# Fitting an antibody to a loop of acids and isoleucines

How do you hold a loop that is both oily and negatively charged? This site on a DUF2158 domain-containing protein from Pseudomonadota interleaves isoleucines, which favor burial, with acidic residues, which need water or polar partners.

Target: MSNDSLFSVGDIVTLKSGGPAMTVMEVNTEPNIDIDGDIEIDANGRTVYVPNGNYTCQWFAGKKLESGVFPKESLLAVENNK

Starting antibody Fv: VH: QVQLQESGPGLVKPSETLSLTCTVSGFSSSSSAVHWVRQAPGKGLEWLGVINKKGNPLYNTPFTSRLTISVDTSKNQFSLKLSSVTAADTAVYYCARMTDTAFAHWGQGTLVTVSS VL: EIVLTQSPDFQSVTPKEKVTITCRASQSIGSWLHWYQQKPDQSPKLLIKHASTLESGIPSRFSGSGSGTDFTLTINSLEAEDAATYYCQQVWDNPLTFGQGTKLEIK

Here is the predicted structure of the unmutated complex.
Amino acid sequence: MSNDSLFSVGDIVTLKSGGPAMTVMEVNTEPNIDIDGDIEIDANGRTVYVPNGNYTCQWFAGKKLESGVFPKESLLAVENNK
Amino acid sequence: QVQLQESGPGLVKPSETLSLTCTVSGFSSSSSAVHWVRQAPGKGLEWLGVINKKGNPLYNTPFTSRLTISVDTSKNQFSLKLSSVTAADTAVYYCARMTDTAFAHWGQGTLVTVSS
Amino acid sequence: EIVLTQSPDFQSVTPKEKVTITCRASQSIGSWLHWYQQKPDQSPKLLIKHASTLESGIPSRFSGSGSGTDFTLTINSLEAEDAATYYCQQVWDNPLTFGQGTKLEIK
Repeated sequence: MSNDSLFSVGDIVTLKSGGPAMTVMEVNTEPNIDIDGDIEIDANGRTVYVPNGNYTCQWFAGKKLESGVFPKESLLAVENNK
Repeated sequence: QVQLQESGPGLVKPSETLSLTCTVSGFSSSSSAVHWVRQAPGKGLEWLGVINKKGNPLYNTPFTSRLTISVDTSKNQFSLKLSSVTAADTAVYYCARMTDTAFAHWGQGTLVTVSS
Repeated sequence: EIVLTQSPDFQSVTPKEKVTITCRASQSIGSWLHWYQQKPDQSPKLLIKHASTLESGIPSRFSGSGSGTDFTLTINSLEAEDAATYYCQQVWDNPLTFGQGTKLEIK
């Protein structure tokens, strides 16, 4: 069973409302909480992080590189056309 | 209904091992992690470590060489041992359990004094 | 290790005043911060979860806000029983850490 994120780093997306194509630069994460309300810790003592539904994206406004954080519900995949 | 209670000797000599027990009720030791937190007199709270529901411990870095946290699931008891104690280890020791990642349940605490 | 720095360390306050306590994290921790109240000779008591969620049974005069690195605990109309030490705690990453505490006393 996989809890894969909807988008991956490098994917091209756009806002559902329109605007420029954007590159996904980061799948944002948060600590995983188990069913009992404890923070999940792996065998090496590290916190287990899972996708939180948000993505850090970058795009160009002219020559200026812009960055922002967007919820998955606001994004559409942009398919490659070649 | 969830309860935690610390117990152990109140006085420990320097260089010896501090040994504490946390007895729990209202949840199974196999179904929840238990954390240990201490507080030196007049000082703030210091997280010592946790043992998860699988019995795997994680220790705060300064304590990795001296601290042992364990669980006996047949007795619903968690244990803390801190070796080679000094006066700096004098503190109230708490066990605590999370709900929604927050320590919603604390034991009453037990004072351990390290003195010759 | 994520360091939490509270301000002020100590405040003497009059009942019915609004009290604000801040907690600053050394890195972004999202909203993964909790607030506790501790009275003398008592265990800590959970007040606020996840920066802003009031714990069941806690009076509504307590509130929390913030995300990222800057967090605030507010007591909107202080009562005498609110004299205590207040701690923030992060649960973003191990080791779990607490702020150094803010002691409130009644004038």

All structures and binding effects here are computed, not measured. Antibody residues carry H: (heavy) or L: (light) and are numbered sequentially along each chain; target residues have no prefix. Each candidate is made from the template, the best design so far.

## 1. H:T99L

H:Thr99, in CDR-H3, has no consistent target contact. The leucine variant is predicted to bind less tightly than the template. Its pose is uncertain, leaving the cause unclear.

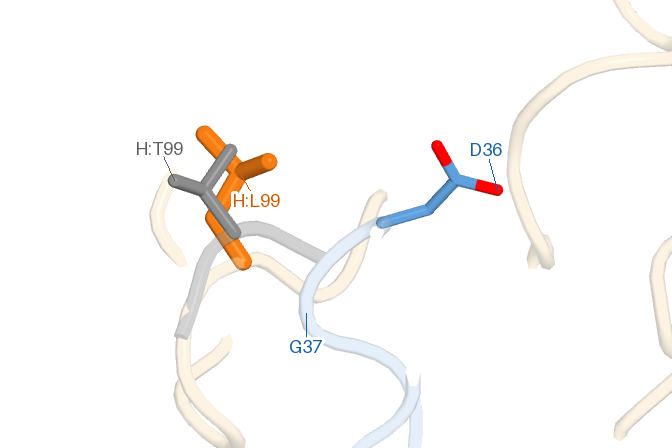
H:T99L with target Asp36 and Gly37, showing the old side chain in gray, the new in orange and the target in blue. Here and below, any dashes link polar atoms that lie close in one sampled model; the text counts only contacts that most of the models share.

## 2. H:T101H

Nearby H:Thr101 rests against Ile33 and Ile39 and shares a backbone hydrogen bond with Gly37. The predicted effect of histidine on binding is negative. No reliable pose emerges; the ring may be too large to fit beside the isoleucines.

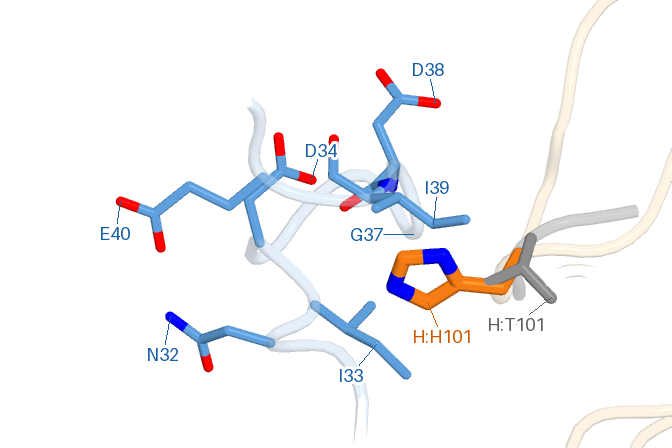
H:T101H with target residues including Ile33, Gly37 and Ile39.

## 3. H:S32G

H:Ser32, in CDR-H1, grazes Asp38. Following the mutation, the target is expected to be bound about as well as by the template. Glycine also grazes Asp38, suggesting the hydroxyl adds little in this setting. Serine stays.

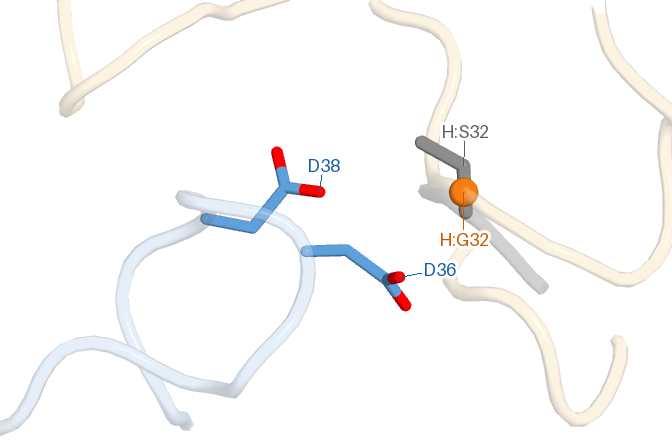
H:S32G with target Asp36 and Asp38.

## 4. H:S32D

The same serine at the edge of Asp38 now becomes aspartate. This candidate is modelled to bind less tightly than the template. Its placement is unreliable, but repulsion from Asp36 and Asp38 is a plausible cause.

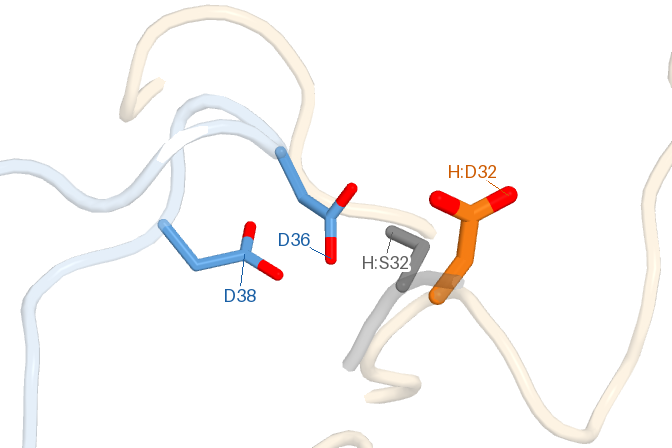
H:S32D with target Asp36 and Asp38.

## 5. H:N52G

H:Asn52, in CDR-H2, makes no lasting target contact. The computed effect of glycine on binding is negative. There is no dependable pose to explain this, though glycine might loosen the antibody loop.

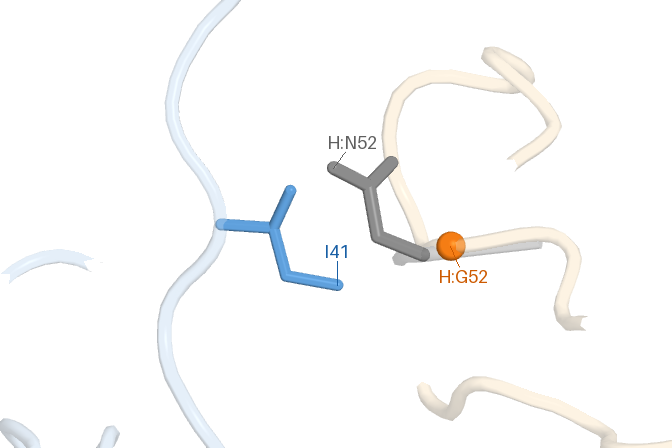
H:N52G with target Ile41.

## 6. H:P57T

H:Pro57, also in CDR-H2, sits away from the target. With threonine here, the target is predicted to be bound better, and this candidate becomes the template.

Threonine has no regular target partner either. Elsewhere, H:Met98 settles against Asp38, while H:Lys53 loses its salt bridge to Asp34 and H:Leu58 leaves Ile41. The benefit seems indirect, perhaps from releasing proline's backbone constraint.

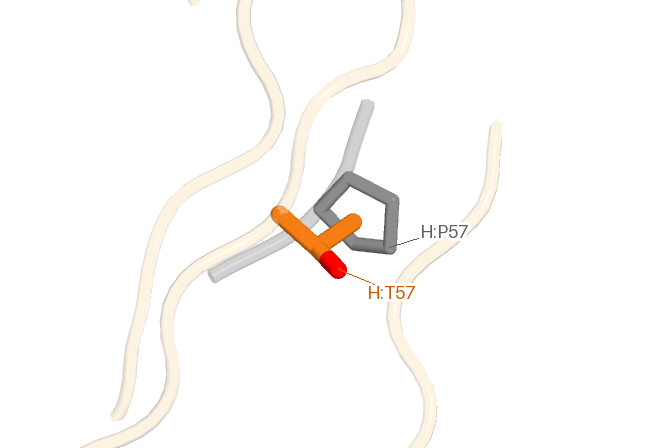
H:P57T, with no target residue close enough to draw.

## 7. L:W32K

L:Trp32, in CDR-L1, lies against Glu30, Pro31 and Ile33. The lysine variant is predicted to bind less tightly than the template. Its pose is unresolved, but any attraction to Glu30 probably fails to replace the ring's broad packing surface.

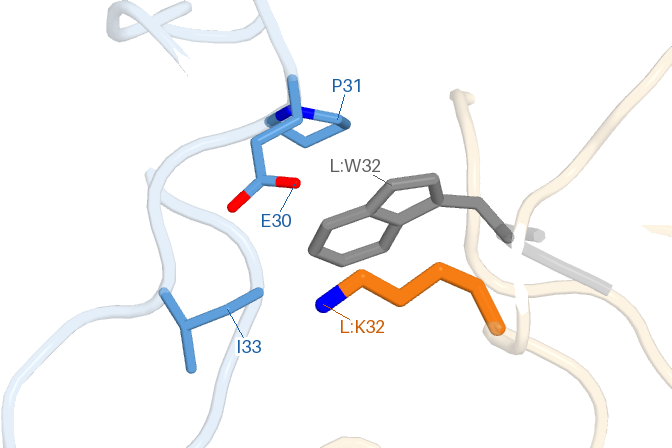
L:W32K with target Glu30, Pro31 and Ile33.

## 8. L:W32I

Isoleucine now replaces the tryptophan covering Glu30, Pro31 and Ile33. The modelled effect on binding is negative. Again there is no trustworthy pose. Hydrophobicity alone seems insufficient, perhaps because proline rings pack especially well against aromatic faces.

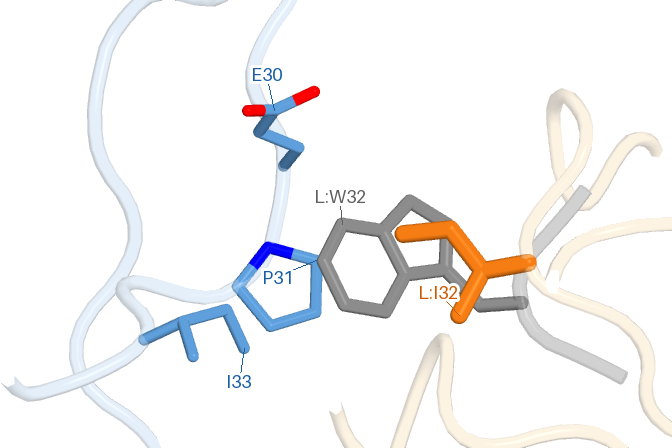
L:W32I with target Glu30, Pro31 and Ile33.

## 9. H:K53R

H:Lys53, in CDR-H2, forms a salt bridge with Asp36. Following the change to arginine, the target is expected to be bound better, and the mutation joins the template.

Arginine packs along Asp34 and Ile35. Asp36 finds new partners: a salt bridge with H:Arg97 and hydrogen bonds with H:Ser32 and the H:Ala33 backbone. Since the charge is unchanged, the gain probably comes from this packing and the fuller pairing of Asp36.

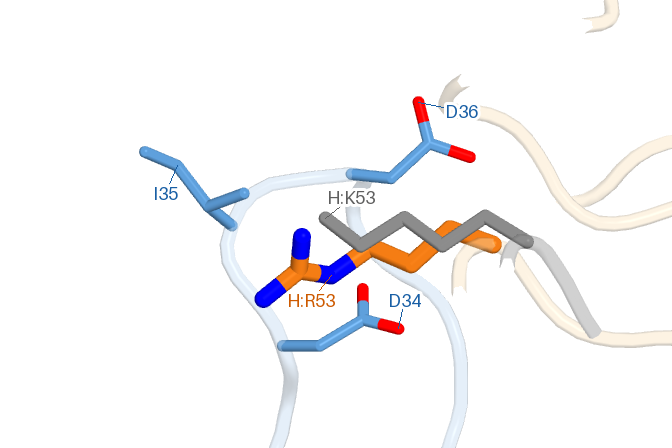
H:K53R with target Asp34, Ile35 and Asp36.

## 10. H:R97Y

H:Arg97, in CDR-H3, now supplies the salt bridge to Asp36. The tyrosine variant is predicted to bind far less tightly than the template.

Tyrosine finds no stable contact. H:Ser32 and H:Ala33 lose their bonds to Asp36, and H:Asn52 loses packing against Ile41. The positive charge likely anchors Asp36 where its other partners can reach it.

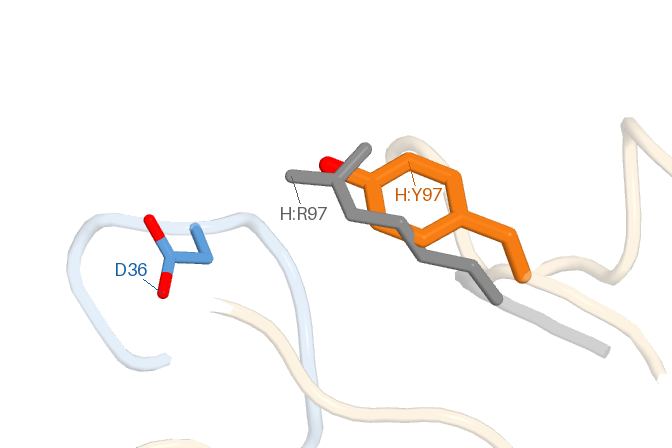
H:R97Y with target Asp36.

## 11. H:L58S

H:Leu58, in CDR-H2, leans on Gly45. The computed effect of serine on binding is positive, so it is carried forward.

Serine keeps that contact and hydrogen-bonds to the Gly45 backbone. H:Asn56 now bonds to the Ile41 backbone and packs against Ile41 and Asp42. A smaller, polar residue may let the loops approach more closely. That apparently outweighs losing the H:Ala33 bond to Asp36, H:Arg53 packing against Asp34 and the L:Asn94 side-chain bond to Thr47.

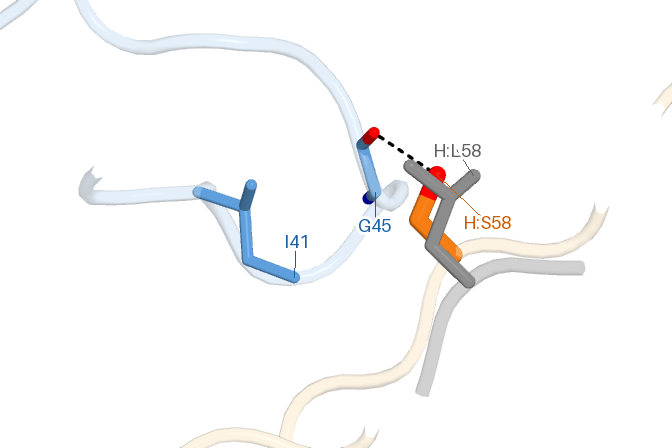
H:L58S with target Ile41 and Gly45.

## 12. L:N94D

L:Asn94, in CDR-L3, hydrogen-bonds to the Gly45 backbone and, through its own backbone, to Thr47. With aspartate here, the target is predicted to be bound far worse than by the template.

Aspartate bonds to Thr47 and, through its backbone, to Tyr49, while L:Asp93 loses its bond to Thr47. The Gly45 bond disappears too. A carboxylate cannot donate hydrogen bonds as an amide does, and its charge probably suits this acidic target poorly.

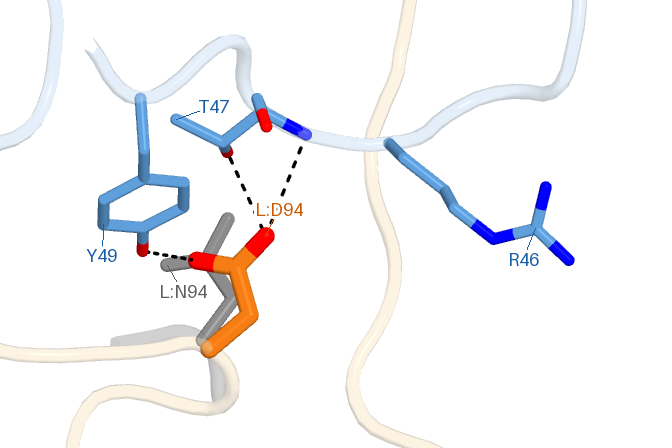
L:N94D with target Arg46, Thr47 and Tyr49, the old binder overlaid on the new pose.

## 13. H:S32Y

In the current template, H:Ser32 hydrogen-bonds to Asp36. The tyrosine variant is modelled to bind about as tightly. Both the ring and H:Arg53 now rest against Asp36, plausibly offsetting the lost bond. The template keeps serine.

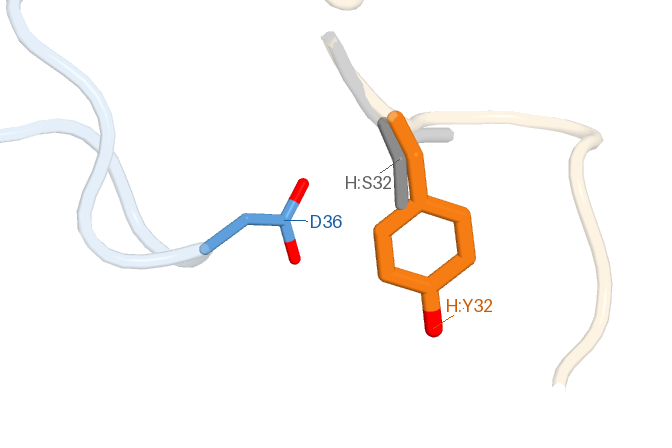
H:S32Y with target Asp36.

## 14. L:N94Q

Glutamine lengthens L:Asn94, the partner of Gly45 and Thr47, by one carbon. The predicted effect on binding is neutral, so asparagine stays.

Glutamine keeps the backbone bond to Thr47 and trades the Gly45 bond for packing against Ile41. H:Arg53 regains Asp34, while L:Asp93 loses its Thr47 bond. Aspartate shares these losses, which points to its charge as the likelier problem.

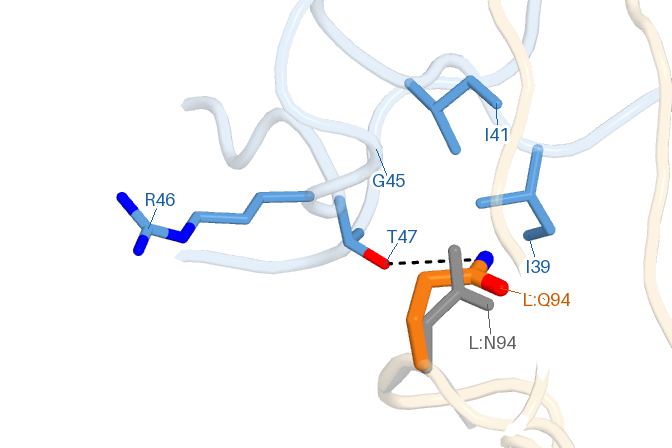
L:N94Q with target residues including Ile41, Gly45 and Thr47.

## 15. L:W32R

L:Trp32 now touches Ile39 as well as Glu30, Pro31 and Ile33. Following the change to arginine, the target is expected to be bound far worse than by the template. The pose is uncertain; a flexible, charged side chain probably covers this largely nonpolar patch poorly.

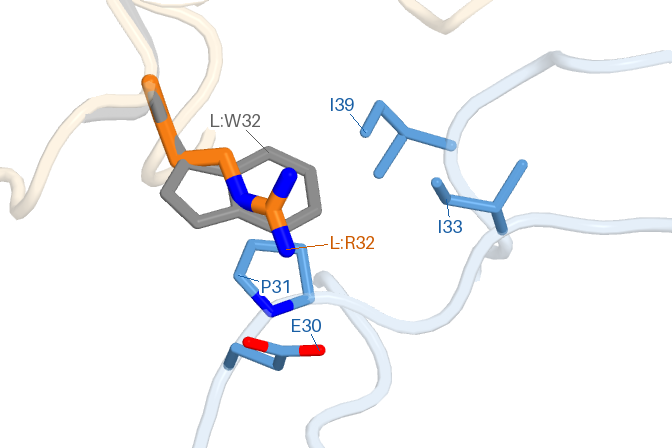
L:W32R overlaid on the template's pose, with target Glu30, Pro31, Ile33 and Ile39.

## What this target wants

The best design is candidate 11, combining H:P57T, H:K53R and H:L58S. Its interface is confidently modelled, and its predicted binding is far better than the start's.

Final sequence: VH: QVQLQESGPGLVKPSETLSLTCTVSGFSSSSSAVHWVRQAPGKGLEWLGVINRKGNTSYNTPFTSRLTISVDTSKNQFSLKLSSVTAADTAVYYCARMTDTAFAHWGQGTLVTVSS VL: EIVLTQSPDFQSVTPKEKVTITCRASQSIGSWLHWYQQKPDQSPKLLIKHASTLESGIPSRFSGSGSGTDFTLTINSLEAEDAATYYCQQVWDNPLTFGQGTKLEIK

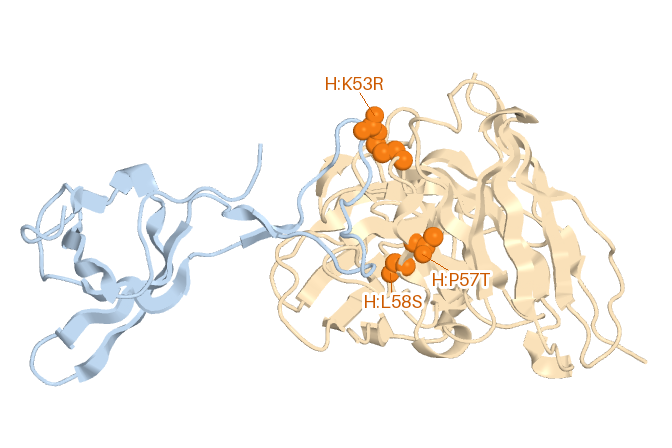
The final complex, with the target pale blue, the binder pale orange and the mutated side chains as orange spheres.

The predictions favor broad aromatic cover around Pro31, supplied by L:Trp32 and L:Trp92, though only the former is varied here. Compact H:Thr101 fits against Ile33 and Ile39, with H:Met98 and L:Val91 also touching Ile39.

For the acidic stretch, they favor H:Arg97 pairing with Asp36 and H:Arg53 lying along Ile35, while H:His35 bonds to Asp38. From Ile41 to Gly45, neutral polar side chains meet the target's backbone: H:Asn56, H:Ser58 and L:Asn94, where glutamine also serves. Just outside the interface, H:Thr57 is preferred to proline.

The predictions disfavor aspartate in place of H:Ser32 or L:Asn94, losing the L:Trp32 ring or the H:Arg97 charge, the bulkier replacements tried for H:Thr99 and H:Thr101, and glycine in place of H:Asn52.